# Reading a minibinder's interface with a Helicobacter YhcH/YjgK/YiaL protein

The target, a YhcH/YjgK/YiaL family protein from Helicobacter: MAILGKLNTLEHLFRKTRELETLYSYLTNMLTSEHAWHQALRNQKEGSSKRPLEHGMHAMEIVYRPTQDGVLETHRAYVDFLLVVEGSELVLWNDITDLKVQDSYDASIDRQTYYAHSNPCAIPMHAGMLGIFMDYDAHTTRPMDSKLVRKVVAKVPKELIKLKL

The starting design, a 77-residue minibinder: GEREQAQRQARRFLRAMQRSPNFREQLLEELGEDDARIFRRLLEKARRGEDATFSPEELAAAKRFLRQAYESGYDRT

Structure prediction before any mutation:
Amino acid sequence: MAILGKLNTLEHLFRKTRELETLYSYLTNMLTSEHAWHQALRNQKEGSSKRPLEHGMHAMEIVYRPTQDGVLETHRAYVDFLLVVEGSELVLWNDITDLKVQDSYDASIDRQTYYAHSNPCAIPMHAGMLGIFMDYDAHTTRPMDSKLVRKVVAKVPKELIKLKL
Amino acid sequence: GEREQAQRQARRFLRAMQRSPNFREQLLEELGEDDARIFRRLLEKARRGEDATFSPEELAAAKRFLRQAYESGYDRT
């Protein structure tokens, strides 16, 4: 089950454990214009920076130019928490049961890839929106109307996923 | 088979790096001198043909570079 929404609206999902509450604080700080971490991302050149987080979590802080579709993928060891900070992109989504596997699961990069589907779900993700993708949620990105996107992908160990619905 | 999947994975990775110049340069800065030389050679080989075929040593190197690029957030997802 993919979860999509605004970070502020989804706060309740993070209340069950201290680990997830800490993650929520990090994500909130990344959206807080006065916070040093937000300012660092706004000043970052195109590329990515890895930020260690507590409890075996880490985040990729990414600035990129959307020019082409990515490849549909899933992960097994980590769950992706994708937060758009600036700009917009489409997230493409399919349940893996509807897809043909392209590259079988590779544990060294925690990744399985899939051939594109003719009719993916495509959801506009704007600044402040969060996506959470489980190991059956194939996902990637498609260019929308922004020349530059600044975003965070927090990688959360699967065993820490205890979301309060 | 597995060898054919490795060839496809290497081709896709190297072409993605060709189309992502700032991520490519970030990876080059993270590699040591010998690995950077190998990576540049693989990029050139991939540029010359869609059907580029890589040796076992080249596939192992491409996999190592793919792993490092992924750990650095190249994937964007």

All structures and binding effects here come from calculation, not experiment.

The site combines target strands bearing G47, S48, Y64 and K151 with loops bearing E46, Q68, Q102, D103, I109 and R111. The binder's helix 1 faces Q102 and D103, helix 2 lies along E46 to S48, helix 4 meets I109, and the C-terminal tail reaches Y64 and R111. Every substitution is in the binder, and each trial is compared with the baseline, the best design up to that point.

## Trial 1: Q9M/R76E

Binder Q9 grazes target D103, D106 and I109, while R76 rests on target Y64 and hydrogen-bonds through its backbone to K151. What do methionine and a charge reversal do together?

Prediction: The variant ranks worse. It cannot be placed on the target with confidence, so its contacts explain nothing, and neither substitution can be singled out.

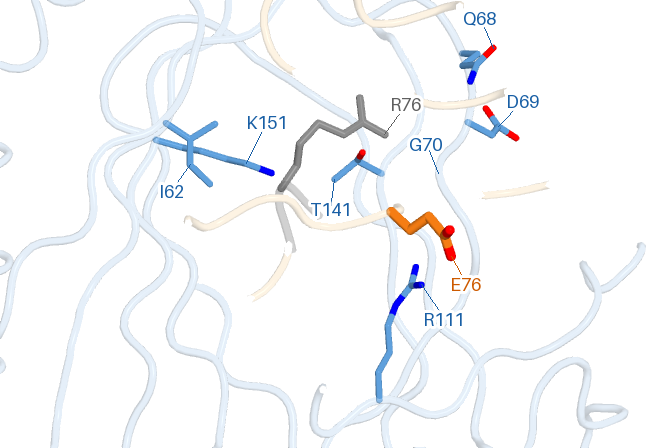
R76E, with the variant overlaid on the earlier pose, near target D69, R111 and K151 (old side chain gray, new orange, target residues blue). Only one of the repeated predictions is pictured each time, with dashes for its possible hydrogen bonds; the text goes by what most predictions agree on, which may be fewer bonds.

## Trial 2: Q26S

Q26, in helix 2, hydrogen-bonds to the backbone of target S48. How does a shorter polar side chain compare?

Prediction: Predicted binding is weaker. S26 loses that bond and only brushes target E46. Serine can form hydrogen bonds but probably lacks the reach for this one.

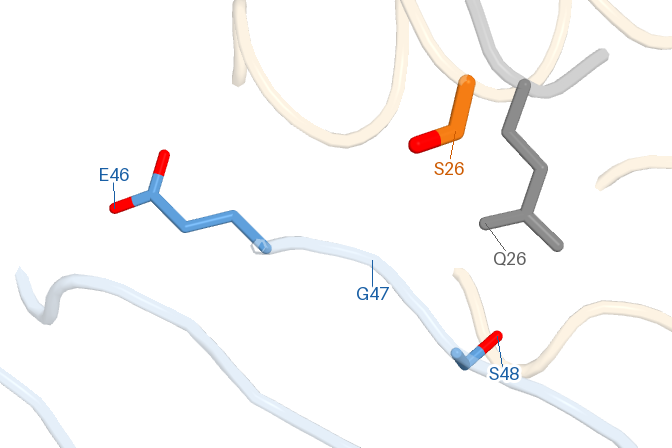
Q26S beside target E46, G47 and S48.

## Trial 3: T77A

The terminal T77 hydrogen-bonds to target E73 and, through its backbone, to H139, and it lies against H139 and T140. What happens with alanine?

Prediction: The ranking is essentially unchanged. A77 trades those contacts for a backbone hydrogen bond to target H75, suggesting an adaptable chain end.

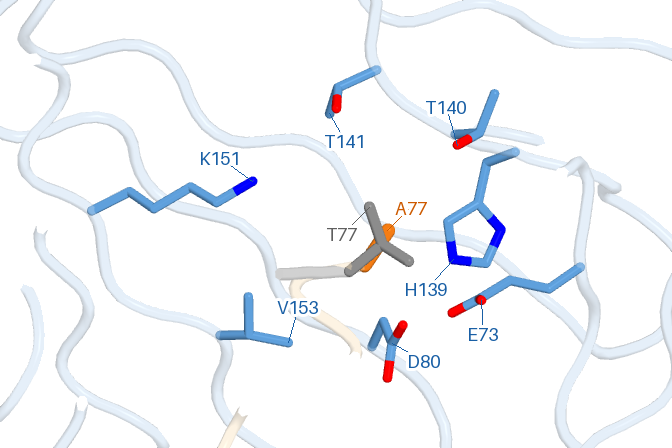
T77A near target E73, H139 and T140.

## Trial 4: R19I

R19, in helix 1, hydrogen-bonds to target Q68. What is the effect of a nonpolar replacement?

Prediction: The two designs rank about equally. I19 makes only glancing contact with target Q68, so the hydrogen bond seems to contribute little. The starting design remains the baseline.

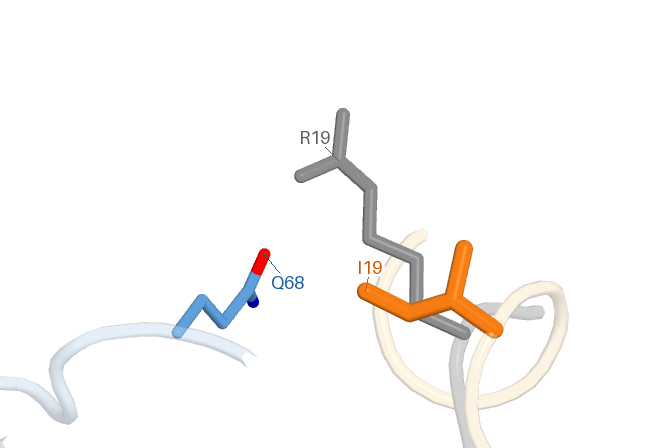
R19I next to target Q68.

## Trial 5: R76P

R76 has its side chain on target Y64 and its backbone bonded to K151. How does proline fare in the tail?

Prediction: Proline ranks better and enters the baseline. P76 sits against target R111. Binder G73 gains a backbone hydrogen bond to target S48 as S72 loses its own, and binder R8 settles against target Q102. Proline may steady the tail while removing a positive charge near target R111 and K151.

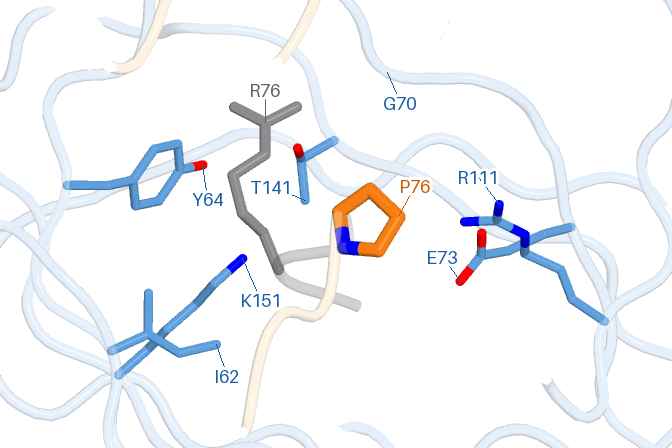
R76P among target Y64, R111 and K151.

## Trial 6: R8E

Binder R8 now lies against target Q102 and D103, hydrogen-bonding to the backbone of Q102 and forming a salt bridge with D103. What follows from reversing its charge?

Prediction: The calculation disfavors the change. E8 finds no lasting partner, and neighboring Q5 loses its hold on target D103 and S104. Glutamate cannot replace arginine as a hydrogen-bond donor and is probably repelled by D103.

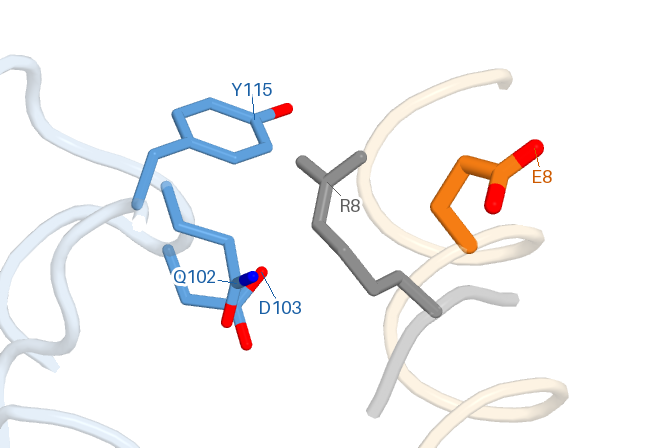
R8E facing target Q102, D103 and Y115.

## Trial 7: Q5L/R19E

Q5 touches target D103 and S104 and hydrogen-bonds to the S104 backbone. R19 rests on and bonds to target Q68. How do leucine and glutamate perform?

Prediction: The pair ranks lower. E19 still bonds to target Q68, whereas L5 keeps only its contact with D103. The lost S104 bond is a plausible cause, though the charge reversal may also contribute.

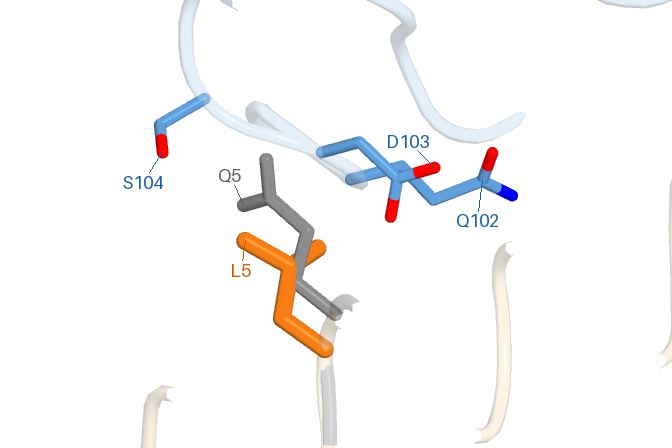
Q5L beside target Q102, D103 and S104.

## Trial 8: S20H

S20, in the loop after helix 1, has no persistent contact with the target. What does histidine do here?

Prediction: Predicted binding is stronger, and S20H is carried forward. H20 lightly touches target E46, Y64, R65 and T67, and binder F23 now meets target Y64. The ring may fill space that serine leaves open. The F23 contact is unlikely to be the whole explanation, since it also appears in trials 6 and 7.

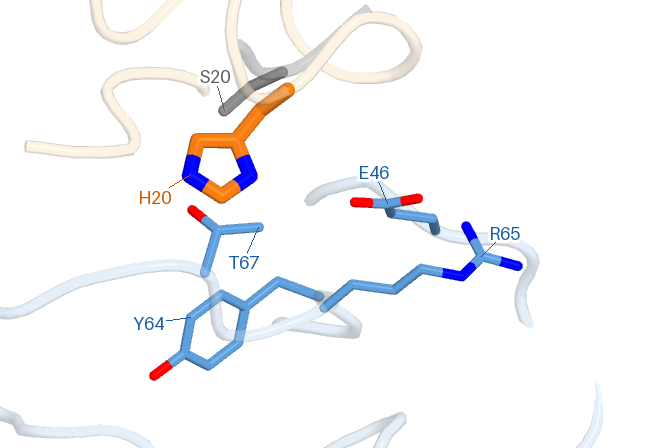
S20H near target E46, Y64, R65 and T67.

## Trial 9: Q26D

Q26 lies against target G47 and bonds to the S48 backbone. How does aspartate compare?

Prediction: It ranks far worse. D26 keeps no stable contact, and binder F23 loses target Y64. Like serine, aspartate is probably too short, and its negative charge near target E46 may add to the cost.

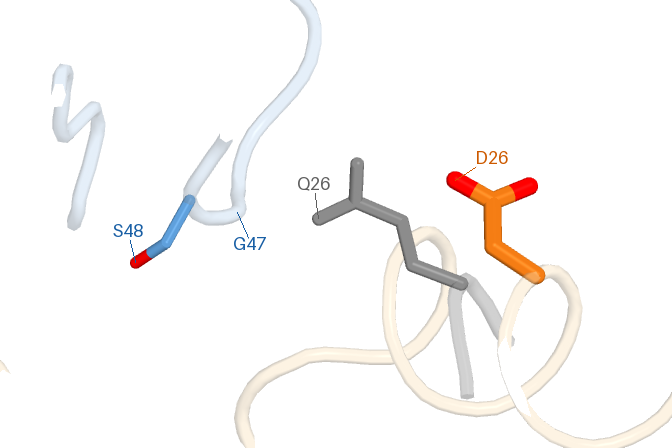
Q26D opposite target G47 and S48.

## Trial 10: S72N/T77H

S72, at the end of helix 4, skims target K50, and T77 currently hydrogen-bonds to target R111. What do these larger polar residues do?

Prediction: The calculation favors the pair, and both join the baseline. N72 makes a backbone hydrogen bond to target S48, while H77 sits loosely by target E73, T140 and T141. A backbone bond does not require asparagine, so these contacts leave the source of the gain unclear.

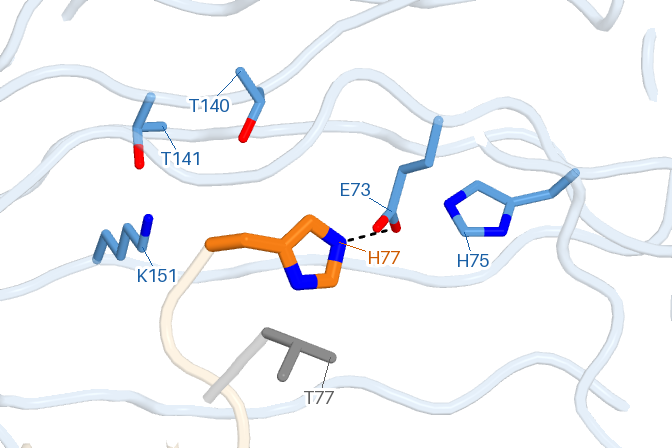
T77H, with the old binder overlaid on the new pose, near target E73, T140 and T141.

## Trial 11: Q5I

Q5 still contacts target D103 and bonds to the S104 backbone. What happens with isoleucine alone?

Prediction: The design ranks lower. I5, like leucine earlier, touches target D103 but cannot hydrogen-bond to S104 with its side chain. With no other substitution involved, this strengthens the case for glutamine's amide.

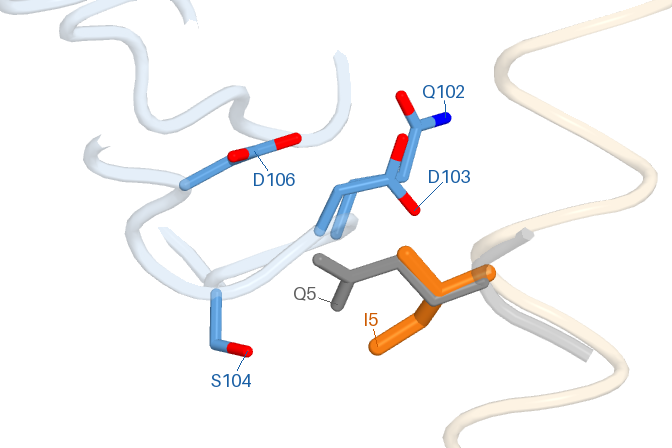
Q5I alongside target D103, S104 and D106.

## Trial 12: N22G/Y70H/Y74L

Binder N22 rests on target E46, Y70 on target I109, and Y74 on target S48. What comes of making all three smaller?

Prediction: The combination ranks higher and becomes the baseline. G22 hydrogen-bonds through its backbone to target E46, H70 keeps the contact with I109, and L74 only grazes S48. Binder R67 also gains a hydrogen bond to target S108. Less bulk may let the binder seat better, but no substitution can be credited individually.

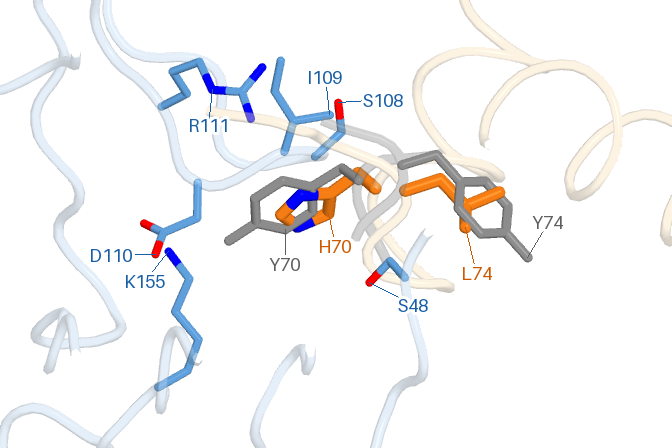
Y70H and Y74L near target S48, I109 and R111.

## Trial 13: N72E/G73F

In this baseline, N72 just reaches target K50, and the G73 backbone bonds to target S48. How do a negative charge and an aromatic ring fit?

Prediction: Together they give weaker predicted binding. E72 only skims target S49, K50 and M60, forming no salt bridge. F73 keeps the backbone bond and leans on target S48, while binder Q26 loses contact with target G47. The ring may crowd this strand, or the tail may need glycine's flexibility, but E72 could also be responsible.

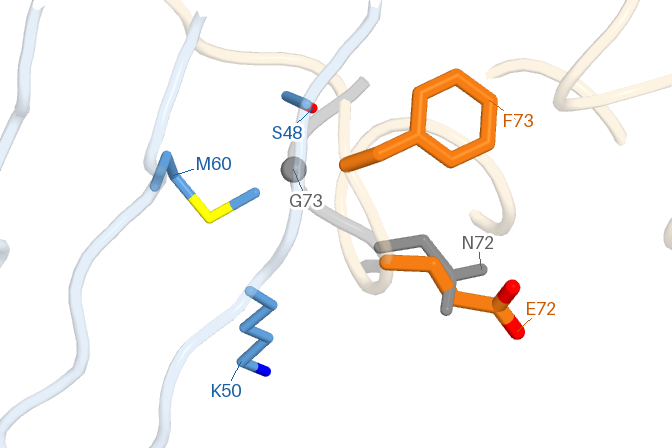
G73F and N72E near target S48, K50 and M60.

## Trial 14: F23M

Binder F23 spreads across target E46, G47, S48 and Y64. How does flexible methionine compare?

Prediction: The ranking holds about level, and F23 stays. M23 retains only target G47, but binder H70 gains a hydrogen bond to the target I109 backbone, and N72 and L74 engage target S48. These adjustments may offset the smaller footprint.

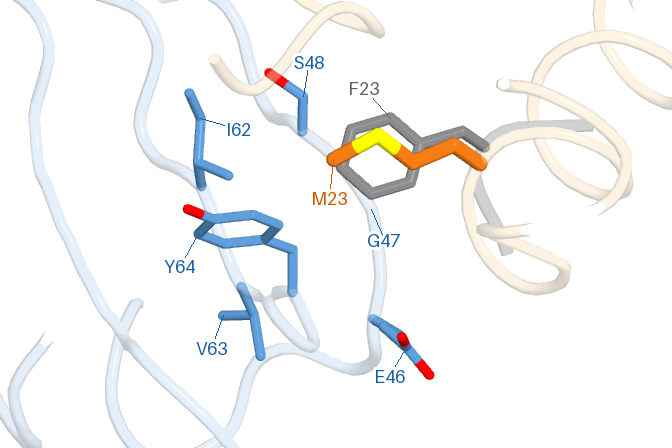
F23M by target E46, G47, S48 and Y64.

## Trial 15: P21H

P21, at the start of helix 2, has only faint contact with target E46. What does histidine change?

Prediction: The calculation shows no clear preference, so proline stays. H21 is just as marginal against target E46, suggesting that this position lies at the edge of the interface.

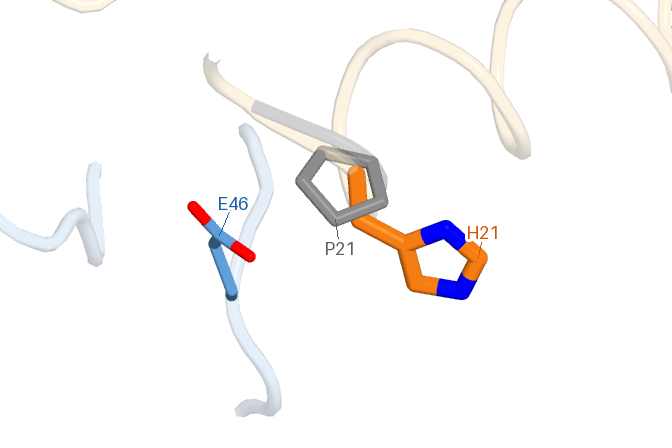
P21H near target E46.

## Trial 16: R8I/G22A

R8 bonds to the target Q102 backbone and pairs with D103, while the G22 backbone bonds to target E46. What do isoleucine and alanine do?

Prediction: This variant ranks worse. I8 makes no sustained contact, and A22 touches target E46 without the hydrogen bond. Binder Q5 and Q9 also lose their bonds to target S104 and D106. As with R8E, removing arginine seems to loosen helix 1, although G22A may share the cost.

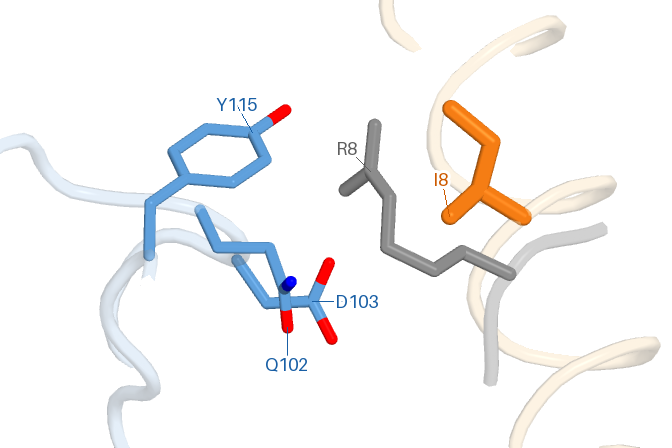
R8I facing target Q102, D103 and Y115.

## The final design

The best design comes from trial 12 and carries S20H/N22G/Y70H/S72N/Y74L/R76P/T77H. It ranks far better than the start, and its interface is predicted with confidence.

Final sequence: GEREQAQRQARRFLRAMQRHPGFREQLLEELGEDDARIFRRLLEKARRGEDATFSPEELAAAKRFLRQAHENGLDPH

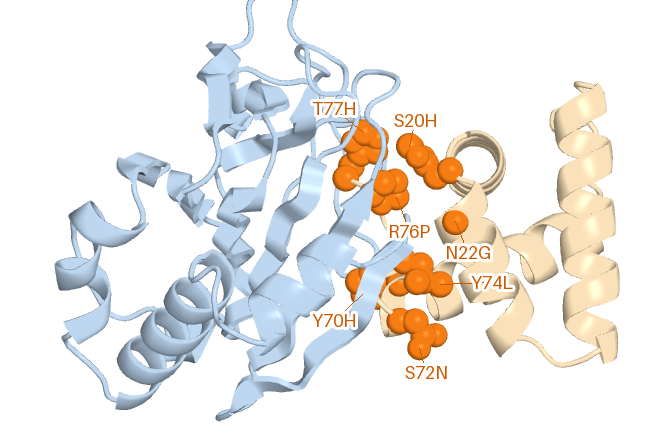
The final complex, with the target pale blue, the binder pale orange and the side chains that differ from the start as orange spheres.

## What this target wants

At the target's Q102 to D106 loop, the predictions favor hydrogen-bond donors and positive charge. Binder Q5 reaches the S104 backbone, and R8 holds Q102 and D103. Binder R12 and K63 add salt bridges to target D103 and D106, though neither is varied here.

Along target E46 to S48, they favor glutamine's reach at binder position 26, with phenylalanine or methionine at 23. Binder G22 and G73 make backbone hydrogen bonds here, though neither is tested alone.

Around target Y64, they favor histidine at binder position 20 and proline at 76, which in the final model both rest on that tyrosine. Binder L66 and H70 cover target I109, and D75 pairs with target R111. Binder positions 19, 21 and 77 each tolerate the one single substitution tried.

The predictions argue against an acidic residue at binder position 8, a nonpolar one at 5, and a short one at 26, especially aspartate. The combinations Q9M/R76E, N72E/G73F and R8I/G22A are also disfavored, without showing which member matters more.